# Side-chain replacements in a minibinder against the ATP synthase epsilon chain

Our target is the ATP synthase epsilon chain: MYLEIVSPEATLFSSDVDSVVVPGANGEFQMLNNHAPIVSLLTAGTVKIHTHSQTHLVFDELHATVVPQADDDKILTVKINSGTVEMKDNKVIVLAD

Our starting design is a 67-residue minibinder: MSEDEVRALIEALERHFERYAKGSKEILERFVEVLERYIERVSDSVPERFVERFKRLLEAAEEELRS

The predicted pose of the binder on its target:
Amino acid sequence: MYLEIVSPEATLFSSDVDSVVVPGANGEFQMLNNHAPIVSLLTAGTVKIHTHSQTHLVFDELHATVVPQADDDKILTVKINSGTVEMKDNKVIVLAD
Amino acid sequence: MSEDEVRALIEALERHFERYAKGSKEILERFVEVLERYIERVSDSVPERFVERFKRLLEAAEEELRS
């Protein structure tokens, strides 16, 4: 599936991913391929991006806000203060603040 | 989505717009894309007053792109 994470200042992440976990208002939830269409509010927390099958990612070209997880560098993290997420047709767009 | 959830979503998008409008044209175009997708999703399933609120926000964002 394709993930975009956008902030008012820049696009923070834009690539194919295996899944994404977002900090929803009622707790973290995971979005996968063929997930039903969803629109949700996000709270302060961490967006976790699972990339284990995405061999084309080059960490040196990632925005500074995108940080590999210490115990598994195929999980990328982005801290957000708030946001919204929309998923349709295996494309996920996060509007972050 | 419940009415309360839709209200919270549109209020969040209105707050996002204030900051996204000060960003680059590319960033504002992404915001417009998201609004168009939200309107498409909700137009048949929520009270018309919310659909109109989403549409007014979209119009404001499109006007900002043109300025």
């Amino acid at each position: 599936m394709y993930l975009e994470i956008v902030s008012p200042e820049a696009t923070l992440f834009s690539s194919d991913v295996d899944s994404v976990v977002v900090p929803g208002a009622n707790g973290e939830f995971q979005m996968l391929n063929n997930h039903a269409p969803i629109v949700s509010l996000l709270t302060a927390g961490t967006v976790k991006i699972h990339t284990h099958s995405q061999t084309h990612l080059v960490f040196d070209e990632l925005h500074a806000t995108v940080v590999p997880q210490a115990d598994d560098d195929k999980i990328l993290t982005v801290k957000i203060n708030s946001g919204t997420v929309e998923m349709k047709d295996n494309k996920v767009i996060v509007l972050a603040d | 989505m419940s009415e309360d959830e839709v209200r919270a979503l549109i209020e969040a998008l209105e707050r996002h717009f204030e900051r996204y409008a000060k960003g680059s044209k590319e960033i504002l175009e992404r915001f417009v894309e998201v609004l168009e997708r939200y309107i498409e999703r909700v137009s048949d399933s929520v009270p018309e007053r919310f659909v109109e609120r989403f549409k007014r926000l979209l119009e404001a964002a499109e006007e900002e792109l043109r300025s």

The site is mostly beta strand. The target's V6, V39, I93 and L95 offer nonpolar surface, P8 and E9 sit in a loop, and E4, E86, K88, K91 and D97 add charge. The binder lays its first two helices across this face. All structures and binding effects we discuss are computed, and none is measured.

## R15K/Y38M

The R15K/Y38M mutant is predicted to be a stronger binder than the starting design. Binder position 15, in helix 1, has no lasting contact with the target as either residue. In helix 2, methionine keeps the tyrosine's contacts with target V39 and E86 but gives up its hydrogen bond to T84. A flexible chain may settle here more easily than a ring, although we cannot separate the two replacements. We carry both forward.

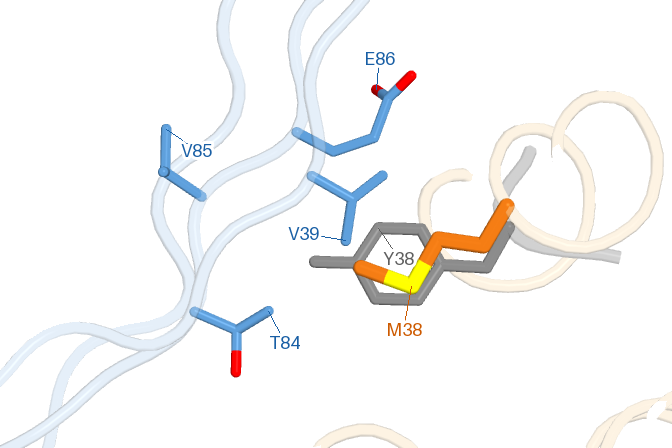
Y38M beside target V39, T84 and E86, with the old side chain in gray, the new one in orange and target residues in blue. Only one of the repeated predictions is pictured each time, with dashes for its possible hydrogen bonds; the text follows the consensus of the predictions, so the two can differ.

## I27W/R37Q

I27W/R37Q is likely detrimental to predicted binding, relative to the best design so far. Both positions lie in helix 2. Tryptophan meets target V6, S7 and P8, where isoleucine meets P8 and A10. Glutamine loses the arginine's salt bridge to target E86 and its hydrogen bonds to the backbone of K88 and K91. Either change could be responsible, and we keep neither.

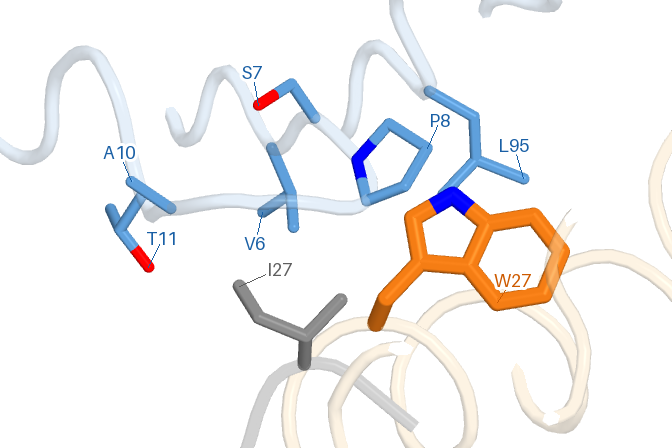
I27W with target V6, S7, P8 and A10.

## V34S

With V34S, the design is computed to bind more strongly than the best so far. Serine sits in helix 2 against target I93 and L95, just as valine does. Elsewhere, binder H16 gains a hydrogen bond to the backbone of target L95, and binder R37 comes to rest against target K91. Perhaps a smaller side chain lets the helices seat better. We keep S34.

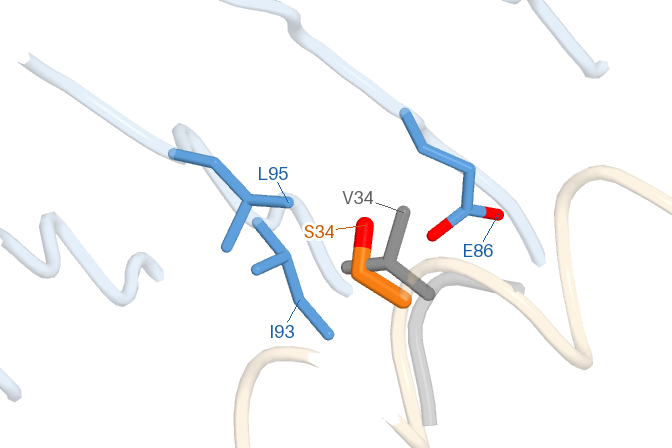
V34S with target E86, I93 and L95.

## Y20F

What happens to predicted binding with Y20F is that it stays put. This helix 1 ring still lies against target V6, S7, P8 and L95, but without the hydroxyl it cannot hydrogen-bond to the backbone of V6 and A96. Those bonds may only just repay the cost of taking a hydroxyl out of water. Y20 stays.

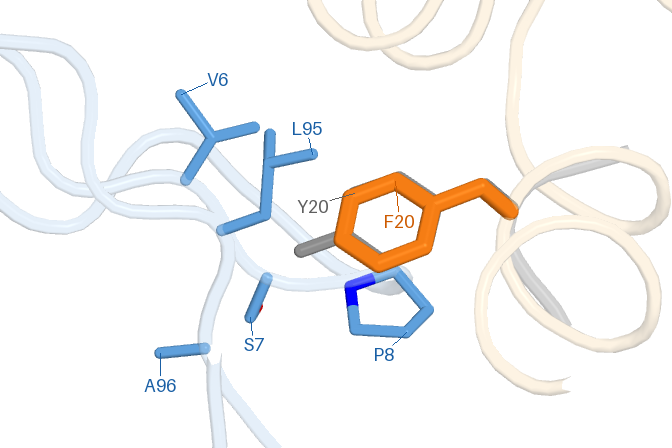
Y20F with target V6, P8, L95 and A96.

## M38N

The M38N mutant is predicted to be a far weaker binder than the best design so far. Methionine rests on target V39 and E86, whereas the short, polar asparagine hardly reaches them. Binder R41 also loses its hydrogen bond to the backbone of target P37. We can infer that position 38 needs reach and nonpolar surface, and we retain methionine.

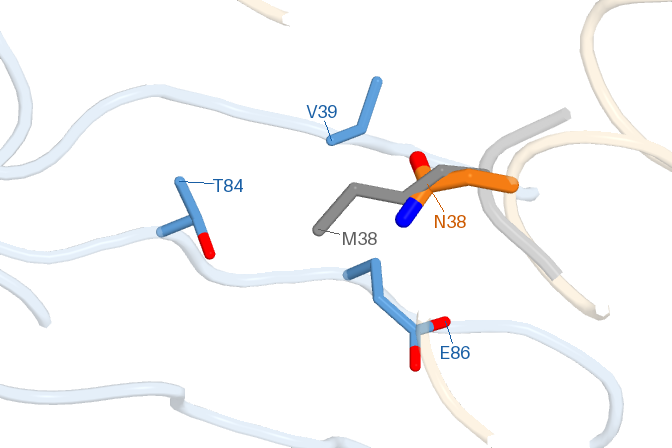
M38N with target V39, T84 and E86.

## I27Q

I27Q is expected to be detrimental to binding. Isoleucine covers target V6, P8 and A10. Glutamine leaves V6, lies along P8, E9 and A10, and hydrogen-bonds to the backbone of S7 and A10. The longer side chain may fit this loop poorly despite its new bonds, so we stay with isoleucine.

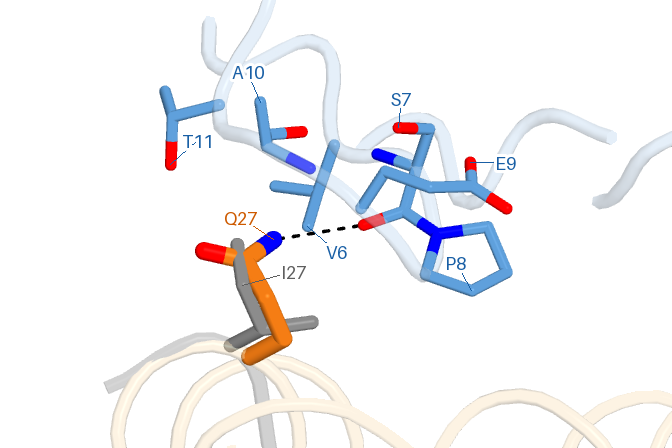
I27Q with target V6, S7, P8, E9 and A10.

## A8I/I27L

The A8I/I27L mutant is modelled as binding less strongly than the best design so far. In helix 1, isoleucine turns a glancing contact with target L41 into a fuller one. Leucine at 27 keeps target A10 but trades V6 and P8 for E9, and binder Y20 loses touch with target L95. Leucine's different branching may be the trouble, but the pair leaves that unresolved. We keep neither.

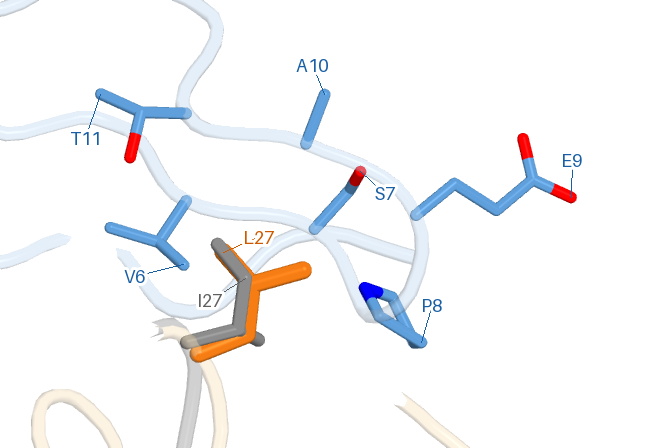
I27L with target V6, P8, E9 and A10.

## I27V

With I27V, computed binding holds level. Valine branches at the beta carbon, as isoleucine does, and preserves the contacts with target V6, P8 and A10. Isoleucine's extra carbon seems dispensable, but with no gain, I27 remains.

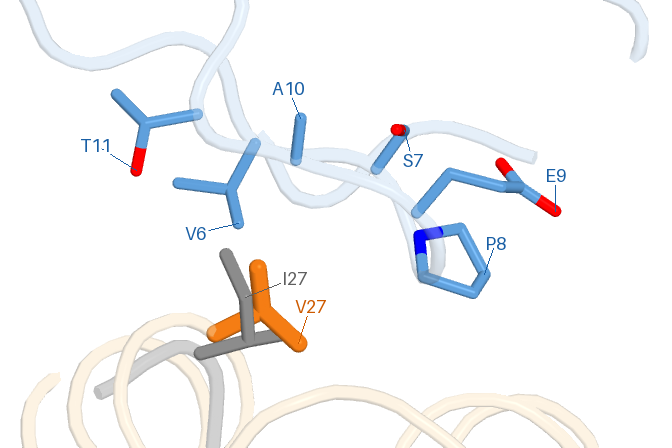
I27V with target V6, P8 and A10.

## S34A

The S34A mutant is about the same as the best design so far in predicted binding. Alanine still touches target I93 and L95, while binder H16 loses its hydrogen bond to the L95 backbone at no evident cost. This suggests that serine's advantage over valine comes from its small size more than its hydroxyl. We continue with serine.

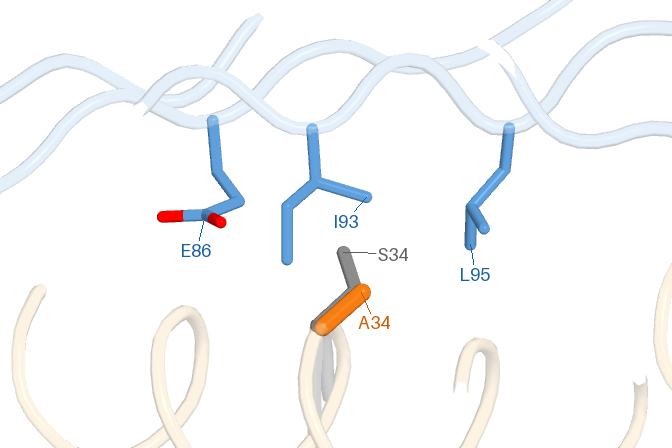
S34A with target E86, I93 and L95.

## H16L

H16L is predicted to be beneficial for binding, relative to the best design so far. From helix 1, histidine touches target G83 and L95 and hydrogen-bonds to D97 and the L95 backbone. Leucine simply leans on D97, so the contacts do not explain the gain. One possibility is that a nonpolar side chain is cheaper to bury here. We carry L16 forward.

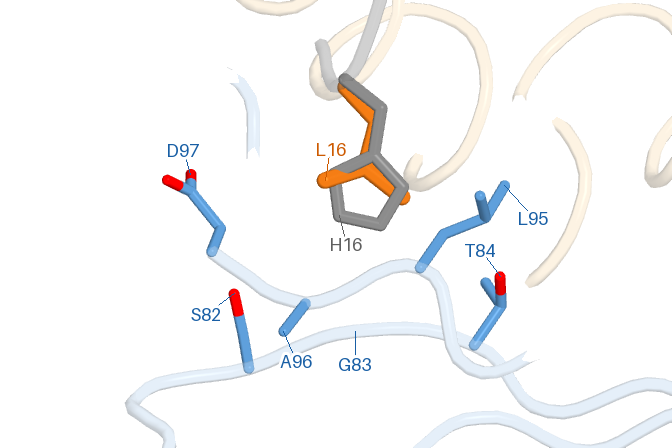
H16L with target G83, L95 and D97.

## I27S

The I27S mutant is computed to bind about as strongly as the best design so far. Serine gives up nonpolar contact with target V6 and A10, stays against P8, and hydrogen-bonds to the backbone of S7, P8 and A10. Binder S24 also gains bonds to the backbone of that loop. A small polar residue can apparently make an even trade where the longer glutamine cannot. We keep isoleucine.

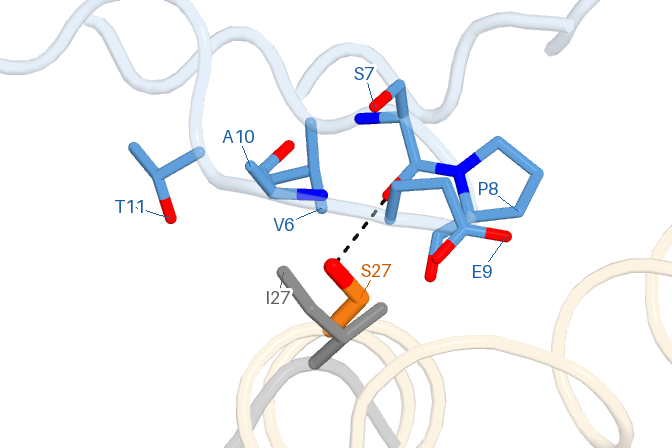
I27S with target V6, S7, P8 and A10.

## Y20F with L16 in place

What happens with Y20F, now that the binder carries L16, is that predicted binding again stays put. The hydrogen bonds to the backbone of target V6 and A96 disappear and the ring's contacts persist. The hydroxyl looks optional in both backgrounds, and tyrosine remains.

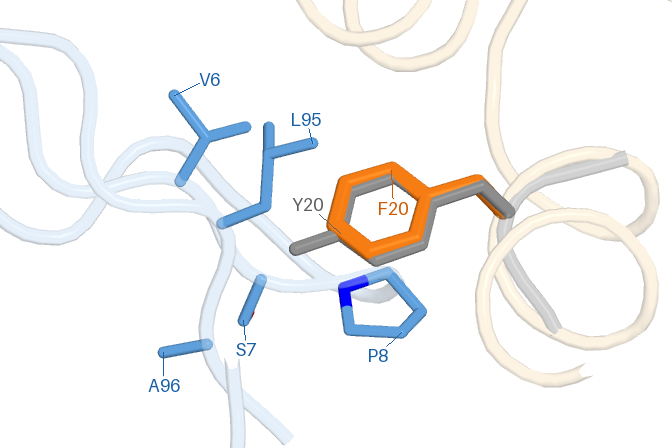
Y20F with target V6, S7, P8, L95 and A96.

## R19L

The R19L mutant is essentially no different from the best design so far in modelled binding. In helix 1, arginine touches target P8 and forms salt bridges with E9 and D97. Leucine touches P8 and D97 with no charge to offer. Salt bridges compete with water, which may be why these add little. R19 stays.

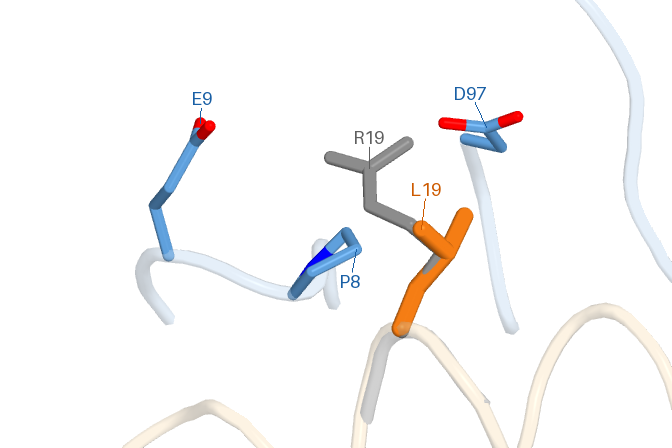
R19L with target P8, E9 and D97.

## L9Y/R19K

L9Y/R19K is likely to harm binding, according to the prediction. Leucine at 9, in helix 1, touches target V39 and L41, and tyrosine adds S40 and T84. Lysine at 19 keeps the salt bridge to target D97 but loses the one to E9. Since R19L loses that bridge harmlessly, we might suspect the bulky tyrosine, but it is not tested alone. We keep neither replacement.

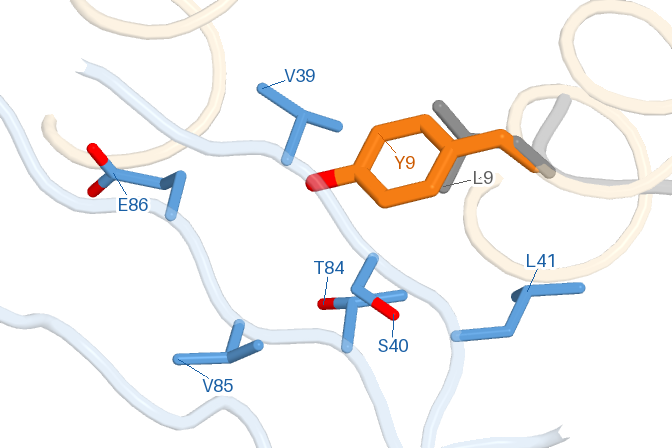
L9Y with target V39, S40, L41 and T84.

## E33V

With E33V, the design is expected to bind about as strongly as the best so far. This helix 2 position loses its salt bridge to target K91 and now only grazes I93. Neither interaction seems essential, and we leave E33 in place.

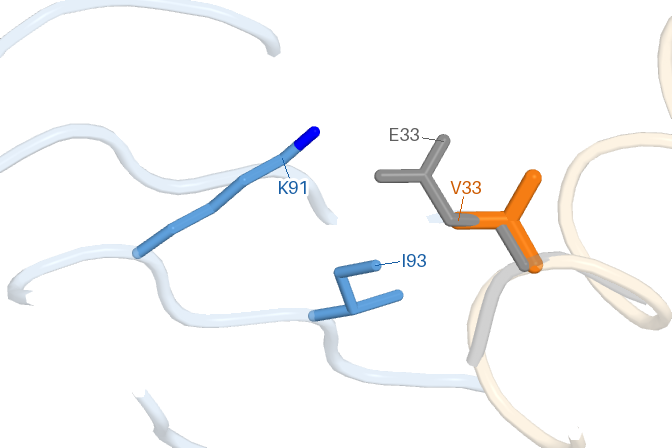
E33V with target K91 and I93.

## I27W/E33R

With I27W/E33R, predicted binding goes down sharply. Tryptophan again trades target A10 for S7, and binder Y20 loses its hold on target V6, as though crowded by the larger ring. Arginine at 33 loses the contacts with target K91 and I93, and its positive charge may be unwelcome near that lysine. Both tryptophan mutants fare worse, but each carries a second change, so we cannot divide the blame. We discard the pair.

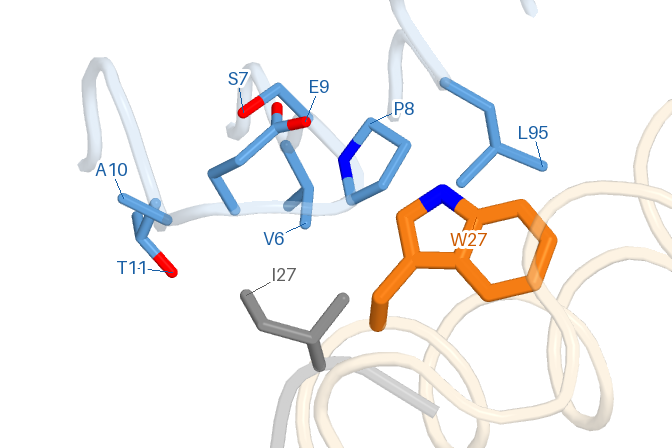
I27W with target V6, S7, P8, A10 and L95.

## L16M

The L16M mutant is predicted to be on a par with the best design so far. Methionine keeps the contact with target D97 and also reaches G83 and L95, without evident benefit. Either nonpolar chain appears to serve, and leucine stays.

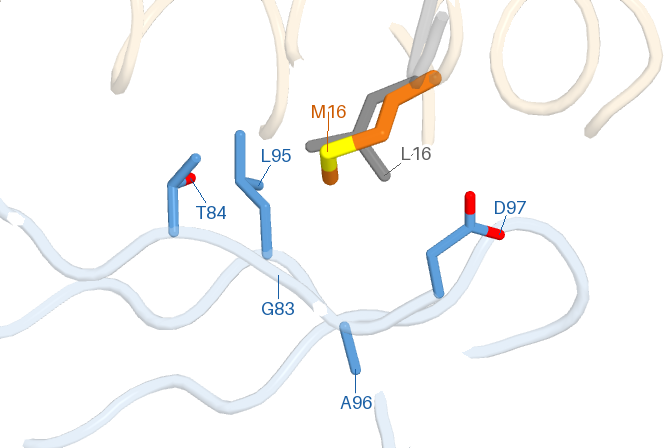
L16M with target G83, L95 and D97.

## E40Q

E40Q is likely neutral for computed binding. Near the end of helix 2, a salt bridge to target K88 becomes a hydrogen bond to the same lysine. An uncharged polar partner seems sufficient, and we retain E40.

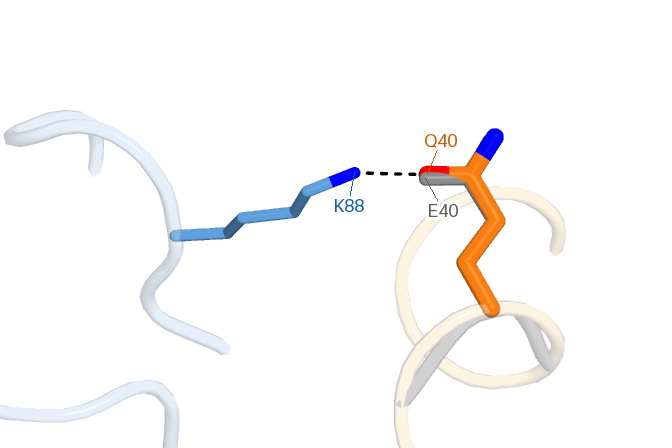
E40Q with target K88.

## R41K

The R41K mutant is modelled as binding about as strongly as the best design so far. Lysine, in helix 2, still lies against target P37 and V39 but lacks arginine's hydrogen bond to the P37 backbone. The hydrocarbon stem that both residues share may be the useful part. R41 stays.

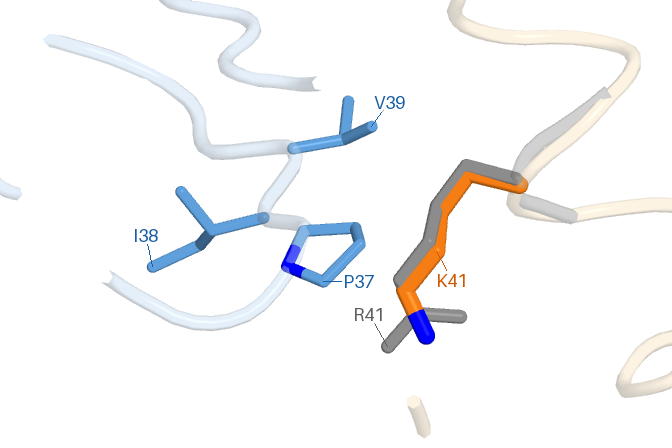
R41K with target P37, I38 and V39.

## R15K/H16L/V34S/Y38M

The best design overall carries R15K/H16L/V34S/Y38M. It is predicted to bind far better than the start, and its interface is modelled with confidence.

Here is its sequence: MSEDEVRALIEALEKLFERYAKGSKEILERFVESLERMIERVSDSVPERFVERFKRLLEAAEEELRS

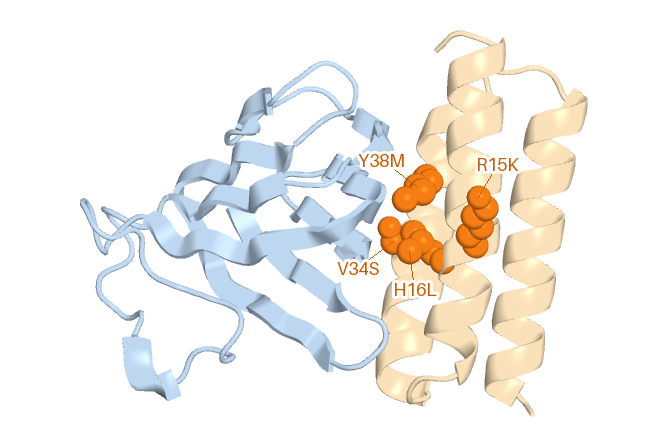
The whole final complex, with the target in pale blue, the binder in pale orange and the side chains that differ from the start as orange spheres.

So what does this target want? The predictions favor a long, nonpolar side chain at binder position 38, against target V39 and E86, and a small one, serine or alanine, at 34, over target I93 and L95. At binder position 16 they favor leucine or methionine over histidine. At 20, tyrosine and phenylalanine serve equally against target V6, P8 and L95. At 27, beside the target's P8 loop, they favor isoleucine, valine or serine, all compact or beta-branched.

The binder's charged positions are more forgiving: taken singly, the salt bridges from 19, 33 and 40 can go with little predicted effect, and lysine can stand in at 41. The predictions argue most directly against asparagine at 38 and glutamine at 27. They also caution, from paired replacements only, against tryptophan or leucine at 27, tyrosine at 9, arginine at 33 and the loss of R37. On this surface, they appear to reward side chains of suitable size and shape more than added hydrogen bonds.